Nanobody variants against UPF0102 protein SAMN04489806_3267

The target is UPF0102 protein SAMN04489806_3267 from Actinomycetes.

Target sequence: MQASTSTREFGARGEQLAADYLTGSGYEIVERNWRCPHGEIDIIARRGDTVVFVEVKTRSGIGFGHPFEAVTRDKVRRLRRLVGAWCAQTAPRPRRMRIDVIGILWPPDGEPALEHLKQVG

Starting nanobody, numbered sequentially along the chain: DVQLVESGGGLVQAGGSLRLSCAASGFLSSLSYTYWGRQAPGKGREWVSGIWRGSGNTAYAKSVKGRFTISRDNAKNTLYLQMNNLKPEDTALYYCARIDFVLLGGEYWGQGTQVTVSS

This is the structural model for those sequences.
């Protein structure tokens, strides 16, 4: 709790901004914070016949996070396993699937800066 | 490994100008964000300005907007901060930092370069 409470709230605000961006960009939000026993997918969205699994990363630019807090190869592999689990529960399976990352830089007294990287692997 | 080395700081009179440079090594993905931060003595860290690697979109803190300009030279892997109309309040240790949202991950920063603005 304590010092990390504002970090959870900060992350939740970033996720909401990402959802708003996706909606404004013509995506339909299928599900948020989908969970299974082994992990969570932040946002699942659809555009056309493509289902997009989105990882959201938010930073303030005034704190030094752990050097490896961003998406890593191990995290991409874990995301792929979660996508497989989601597909096993969902029928019919989507024709196309993609994993994206949305990066948000949101300084305490500044406007957020958002970038959307499609198909990270 | 990612390394960031700042240069260009110094002593300048109020109203003057300085140009900071940040030389970066290592691979930069299209979803990376490079920024300048600063820390005055006895104060917290303050974000100053940043730029997205891919889009080139820039942003500025309200306190420096209109006076500072961030730019980059991707061929040299160098980030710049042109600081004009400097004020004593701009006195701080200026550091560049990089956030890599994909692949390598993490947030990286240099040791900083001192800027001192006298009245």
């Amino acid at each position: 709790m304590q010092a990390s409470t504002s970090t959870r709230e900060f992350g939740a605000r970033g996720e909401q901004l990402a959802a708003d961006y996706l909606t404004g960009s013509g995506y339909e939000i299928v599900e948020r914070n989908w969970r299974c026993p082994h992990g969570e997918i932040d946002i699942i969205a659809r555009r056309g016949d493509t289902v997009v699994f989105v990882e959201v990363k938010t930073r303030s630019g005034i704190g030094f996070g752990h050097p490896f807090e961003a998406v890593t190869r191990d995290k991409v592999r874990r995301l792929r396993r979660l996508v497989g689990a989601w597909c096993a529960q969902t029928a019919p399976r989507p024709r196309r699937m993609r994993i994206d990352v949305i990066g948000i830089l949101w300084p305490p007294d500044g406007e957020p800066a958002l970038e959307h990287l499609k198909q990270v692997g | 490994d990612v390394q960031l080395v700042e240069s260009g700081g110094g002593l300048v009179q109020a109203g003057g100008s300085l140009r900071l440079s940040c030389a970066a090594s290592g691979f930069l993905s299209s979803l990376s964000y490079t920024y300048w931060g600063r820390q005055a003595p006895g104060k917290g860290r303050e974000w100053v300005s940043g730029i997205w690697r891919g889009s080139g979109n820039t942003a500025y803190a309200k306190s420096v907007k209109g006076r500072f300009t961030i730019s980059r030279d991707n061929a040299k892997n160098t980030l710049y901060l042109q600081m004009n109309n400097l004020k004593p309040e701009d006195t701080a240790l200026y550091y560049c930092a990089r956030i890599d949202f994909v692949l390598l991950g993490g947030e990286y920063w240099g040791q900083g370069t001192q800027v001192t603005v006298s009245s």

Nothing here is measured; all structures and effects on binding are computed predictions.

Round 1 puts alanine in place of Gly106, a binder CDR3 residue that grazes target Phe68. This variant is predicted to bind worse, and the starting sequence remains the working design. No reliable binding mode emerges, suggesting that the loop needs the small size or backbone freedom of glycine.

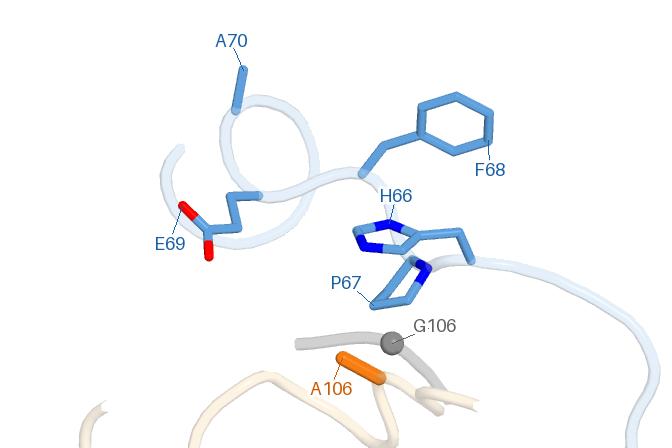
Alanine in place of Gly106 near target Phe68 and Ala70, with the old residue gray, the new one orange and the target's residues blue. Only one of the repeated predictions is pictured each time, with dashes for its possible hydrogen bonds; the description keeps to bonds found in a majority of the models.

Round 2 puts tyrosine in place of Phe101, which lies in CDR3 against target Lys57, Arg59 and Gly103. Compared with the working design, the variant binds tighter in the model and is carried forward. The ring now rests on target Lys57, Gly103 and Ile104, and the side chain hydrogen bonds to the Ile104 backbone. The added hydroxyl probably anchors the ring to this strand.

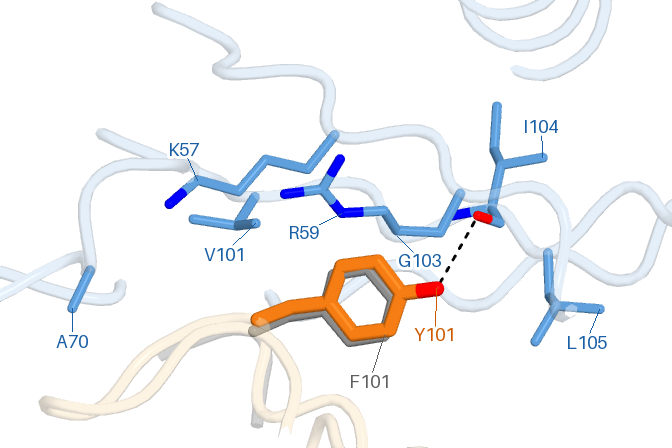
Tyrosine in place of Phe101, with target Lys57, Arg59, Gly103 and Ile104.

Round 3 tests glutamate in place of Leu31, a CDR1 residue touching target Val101, Glu115 and Leu117. Predicted binding deteriorates sharply, and the substitution is dropped. The complex cannot be modelled with confidence, plausibly because a carboxylate suits neither the hydrophobic patch nor its acidic neighbor.

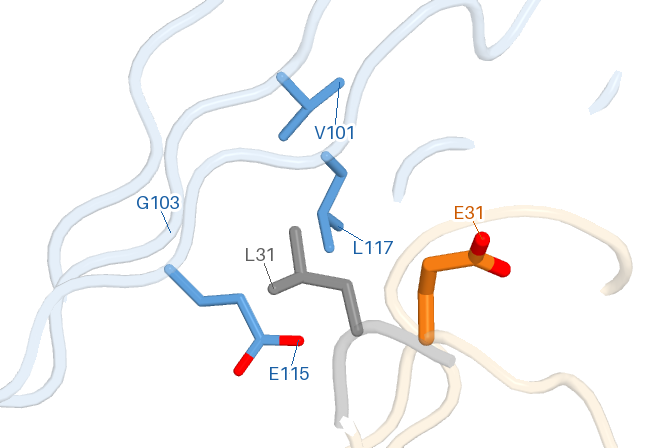
Glutamate in place of Leu31, with target Val101, Glu115 and Leu117.

Round 4 combines methionine in place of Leu103 with aspartate in place of Glu107, both in CDR3. The leucine brushes target Ala70 and Val71, while the glutamate forms a salt bridge with target Arg59. The computed verdict is a severely impaired binder, which is set aside. Its placement is uncertain. The shorter aspartate may fail to reach the arginine, but the two substitutions cannot be judged separately.

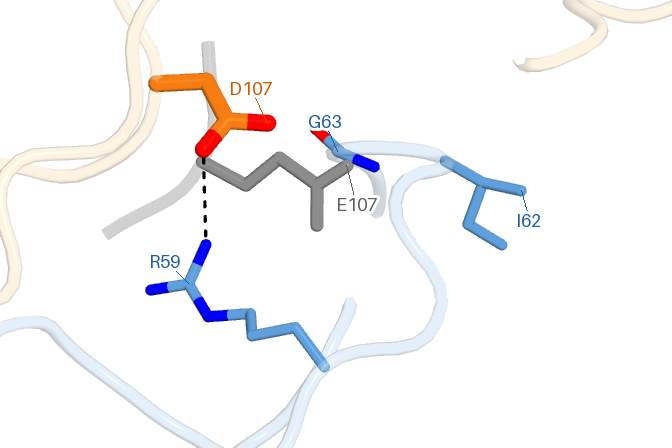
Aspartate in place of Glu107, with target Arg59, Ile62 and Gly63.

Round 5 puts isoleucine in place of Leu31 and phenylalanine in place of Tyr101. The leucine contacts target Val101, Glu115 and Leu117, and the tyrosine bonds to target Ile104. The variant is expected to associate less readily than the working design and is not kept. Ile31 misses target Val101, and Phe101 lacks the hydroxyl bond. Binder Glu107 also loses its salt bridge, although framework Arg45 gains a hydrogen bond to the target Gly63 backbone. Either substitution could be responsible.

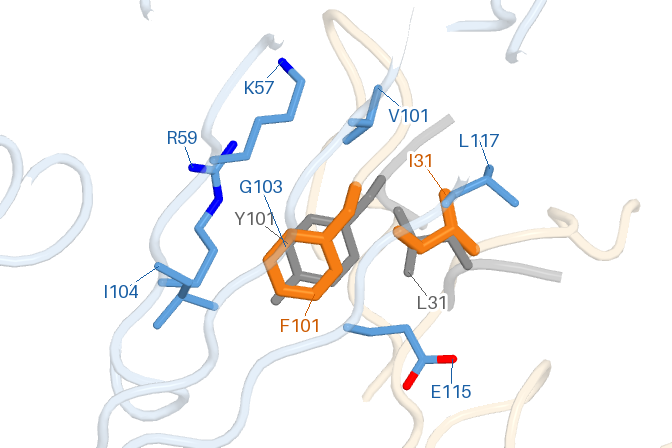
Isoleucine in place of Leu31 and phenylalanine in place of Tyr101, with target Val101, Ile104 and Leu117.

Round 6 puts tryptophan in place of both Tyr101 and Glu107, the partners of target Ile104 and Arg59 respectively. For this variant, the predicted interface is far worse, so the working design stands. No dependable complex is obtained. Crowding by the large rings and loss of the polar contacts are both possible causes.

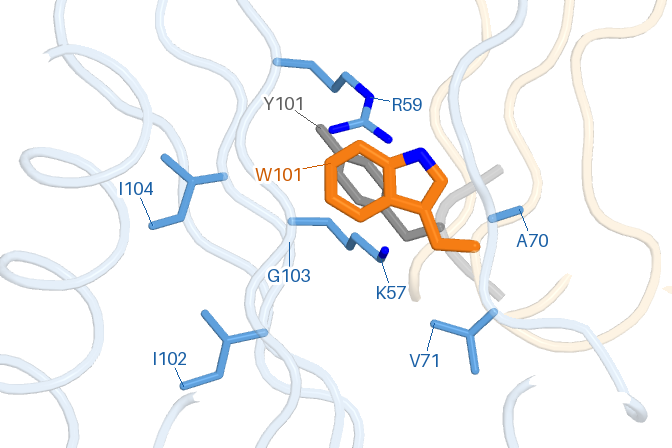
Tryptophan in place of Tyr101, with target Lys57, Arg59 and Ile104.

Round 7 tests alanine in place of Leu103, which only skims target Ala70 and Val71. Against the working design, the variant is predicted to bind tighter, and it is adopted. Ala103 makes a main-chain hydrogen bond with the backbone of target Val71, a bond also seen in the starting complex. A smaller side chain may let the backbones pair more easily.

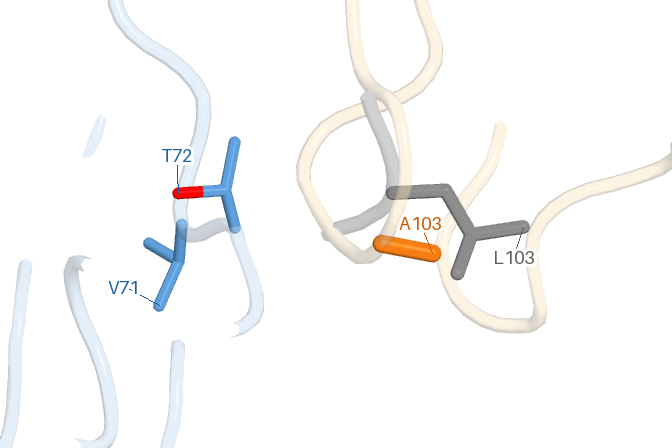
Alanine in place of Leu103, with target Val71 and Thr72.

Round 8 puts arginine in place of Tyr33, a CDR1 residue resting on target Leu105. Modelled binding deteriorates greatly, and tyrosine stays. The variant has no well-defined position on the target. A flexible, charged side chain is probably a poor substitute for an aromatic ring against leucine.

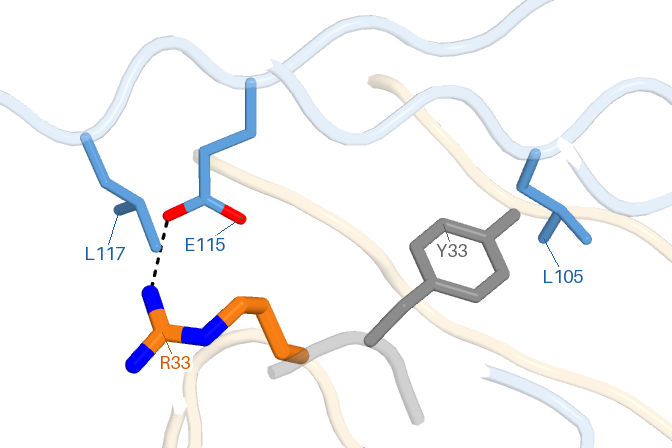
Arginine in place of Tyr33, with target Leu105, Glu115 and Leu117.

Round 9 tests valine in place of Tyr35, which extends from CDR1 to lie against target Gly61 and hydrogen bond to its backbone. The prediction is a heavily impaired binder, and it is discarded. Val35 contacts target Ile62 instead. Binder Trp52 and Asn57 gain hydrogen bonds to the target backbone at Ala113 and Leu114, but binder Tyr101 loses its bond to target Ile104, and binder Val102 leaves target Val101. Shortening this side chain appears to disturb how the wider interface seats.

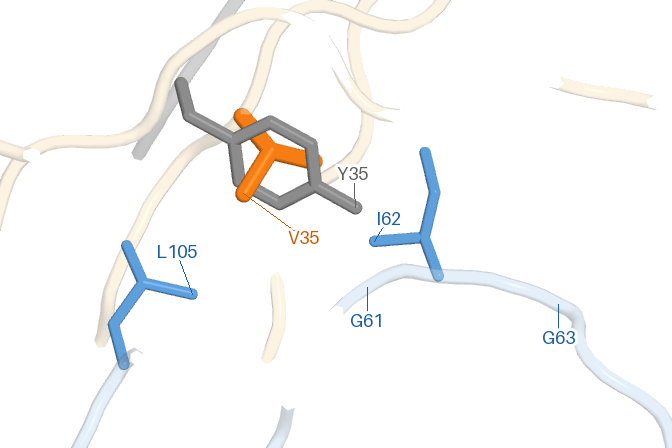
Valine in place of Tyr35, with target Gly61 and Ile62.

Round 10 puts asparagine in place of Tyr101. The tyrosine now touches target Lys57, Arg59, Phe68, Gly103 and Ile104, bonds to the Ile104 backbone, and pairs its main chain with that of target Val71. The variant is expected to associate far less readily than the working design and is rejected. Its contacts cannot be assigned reliably. Asparagine can form hydrogen bonds, but likely lacks the reach and surface of the ring.

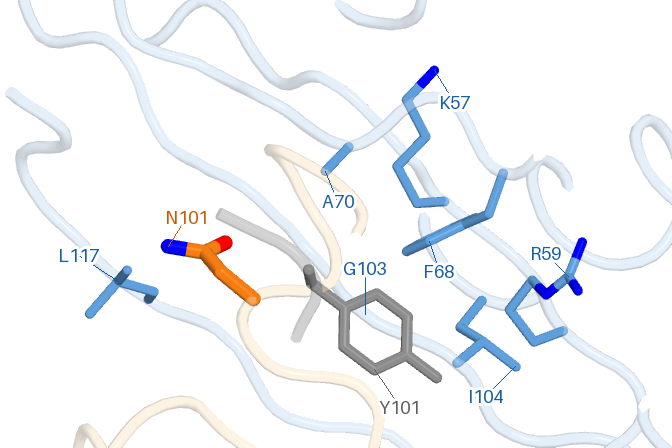
Asparagine in place of Tyr101, overlaid on the earlier design's pose, with target Lys57, Phe68 and Ile104.

Round 11 tests leucine in place of Gly106, which lightly contacts target Phe68 and Ala70. This variant binds far worse in the model, so glycine is retained. As with alanine, no convincing arrangement emerges, and the larger penalty fits a position with little room for a side chain.

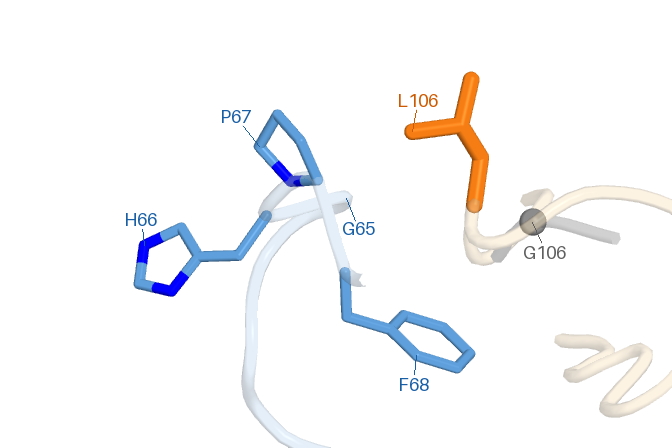
Leucine in place of Gly106, with target His66, Pro67 and Phe68.

Round 12 combines arginine in place of Ser30 in CDR1 with asparagine in place of Leu104 in CDR3. The serine grazes target Leu117, and the leucine grazes target Thr72. Relative to the working design, predicted binding is tighter, and both substitutions are carried forward. Arg30 lies along target Leu117 and hydrogen bonds to the target Gln119 backbone. Asn104 makes no persistent contact, and binder Tyr101 no longer leans on target Arg59. The reach of arginine may explain the gain, although replacing a little-used leucine with a polar residue could also contribute.

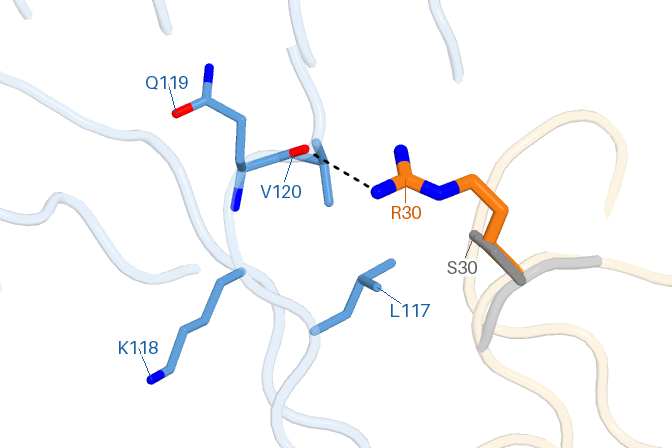
Arginine in place of Ser30, with target Leu117 and Gln119.

Round 13 puts histidine in place of Tyr101, which sits among target Lys57, Phe68, Gly103 and Ile104 with its hydrogen bonds intact. Computed binding falls steeply, and the working design is unchanged. The model finds no trustworthy complex. The smaller, more polar ring probably cannot both fill the site and reach the target backbone.

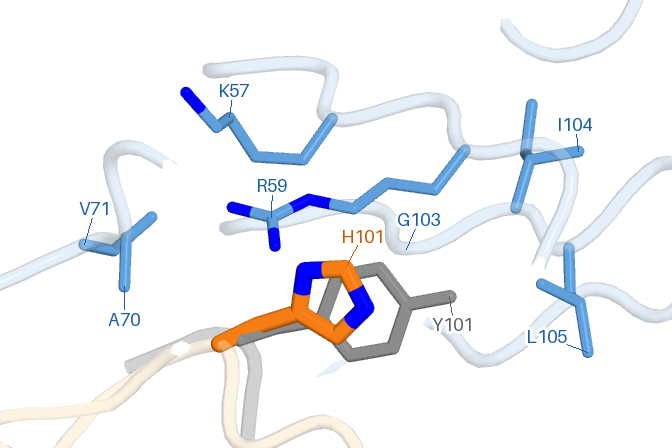
Histidine in place of Tyr101, with target Lys57, Gly103 and Ile104.

Round 14 tests phenylalanine in place of Tyr101 alone, starting from those same contacts. The predicted result is an impaired binder, and tyrosine is kept. Phe101 touches target Lys57, Arg59, Phe68 and Gly103 and preserves the main-chain bond with target Val71, but loses target Ile104. This agrees with round 2 and points to the hydroxyl as the useful difference.

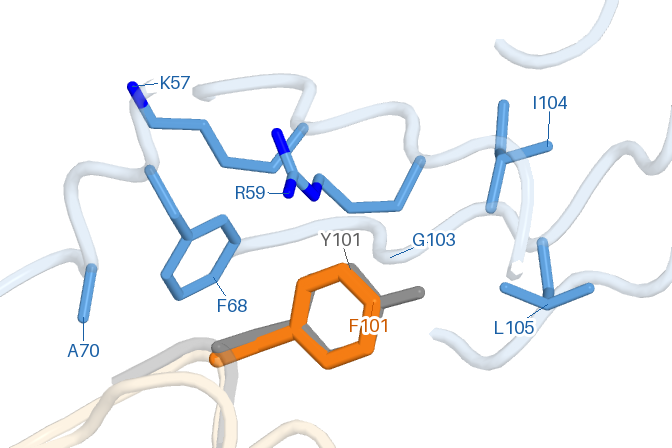
Phenylalanine in place of Tyr101, with target Lys57, Arg59, Phe68 and Ile104.

Round 15 pairs arginine in place of Gly54 with phenylalanine in place of Tyr101. The glycine, in CDR2, bonds through its backbone to target Glu115, and the tyrosine bonds to target Ile104. The variant is expected to associate much less readily than the working design and is dropped. Arg54 only brushes target Glu115, His116 and Leu117, while Phe101 bonds to neither Ile104 nor Val71 of the target. Binder Ser55 loses its backbone bond to target Glu115, and binder Trp52 and Ile99 part from target Ile104 and Phe68 respectively. The penalty exceeds that of phenylalanine alone, so arginine probably adds harm by distorting CDR2.

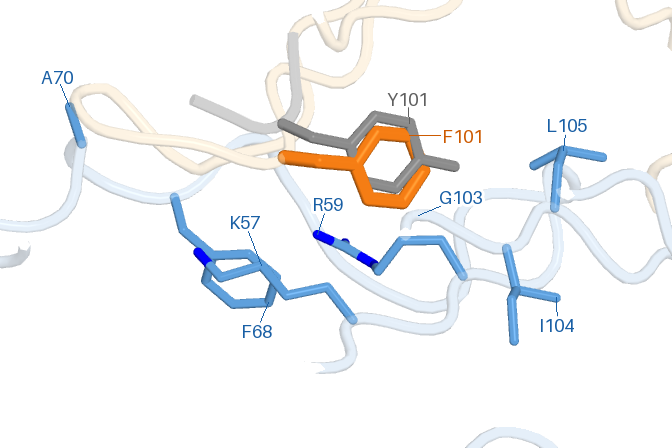
Phenylalanine in place of Tyr101 in the double variant, with target Lys57, Arg59 and Ile104.

Round 16 puts glycine in place of Tyr35, whose ring lies against target Gly61. For this variant, predicted binding is far worse, and the substitution is not kept. Gly35 scarcely reaches target Ile62, and the nanobody shifts. Binder Trp47 picks up target Ile62, and binder Trp52 gains target Leu105 and a bond to the target Ala113 backbone. Meanwhile, binder Ile99 leaves target Arg59, and Tyr101 loses its contact with target Gly103 and its bond to target Ile104. As in round 9, the ring at position 35 seems to help hold CDR3 in register.

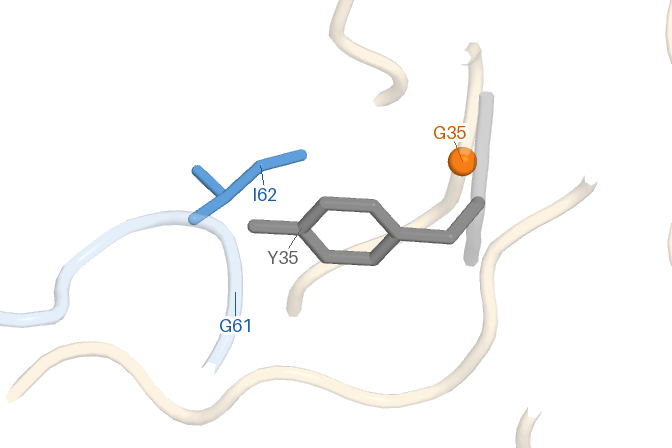
Glycine in place of Tyr35, with target Gly61 and Ile62.

The best design overall comes from round 12 and carries Arg30, Tyr101, Ala103 and Asn104. It is predicted to bind far better than the start, with a confidently modelled interface.

Final sequence: DVQLVESGGGLVQAGGSLRLSCAASGFLSRLSYTYWGRQAPGKGREWVSGIWRGSGNTAYAKSVKGRFTISRDNAKNTLYLQMNNLKPEDTALYYCARIDYVANGGEYWGQGTQVTVSS

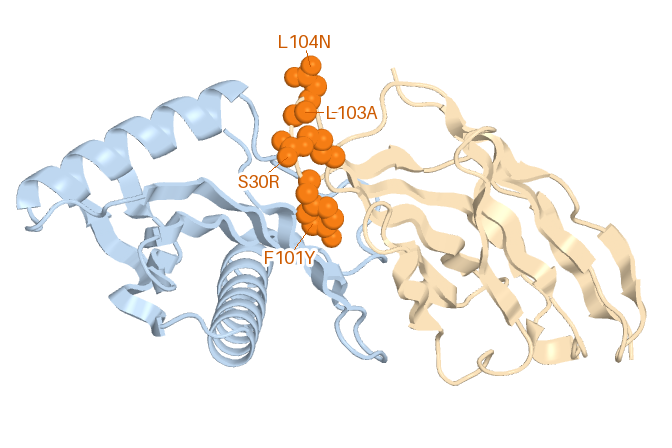
The final complex, with the target pale blue, the binder pale orange and the side chains that differ from the start as orange spheres.

The predictions favor a binder that covers the target's strands with nonpolar side chains while hydrogen bonding to its backbone. In CDR3, they prefer tyrosine at 101 over every alternative tried, alanine over leucine at 103, and glycine at 106. In CDR1, they favor leucine at 31 against target Val101 and Leu117, tyrosine at 33 against target Leu105, and tyrosine at 35 against target Gly61. Binder Arg30, Asn104, Gly54 and the salt-bridging Glu107 are also favored, although the evidence comes only from paired substitutions. Binder Arg45, Trp47, Trp52, Ser55, Ile99, Val102 and Trp109 supply further contacts whose side-chain preferences are untested. The predictions argue against an acid at binder position 31, arginine at 33, small residues at 35, replacing the tyrosine at 101, and added bulk at 106.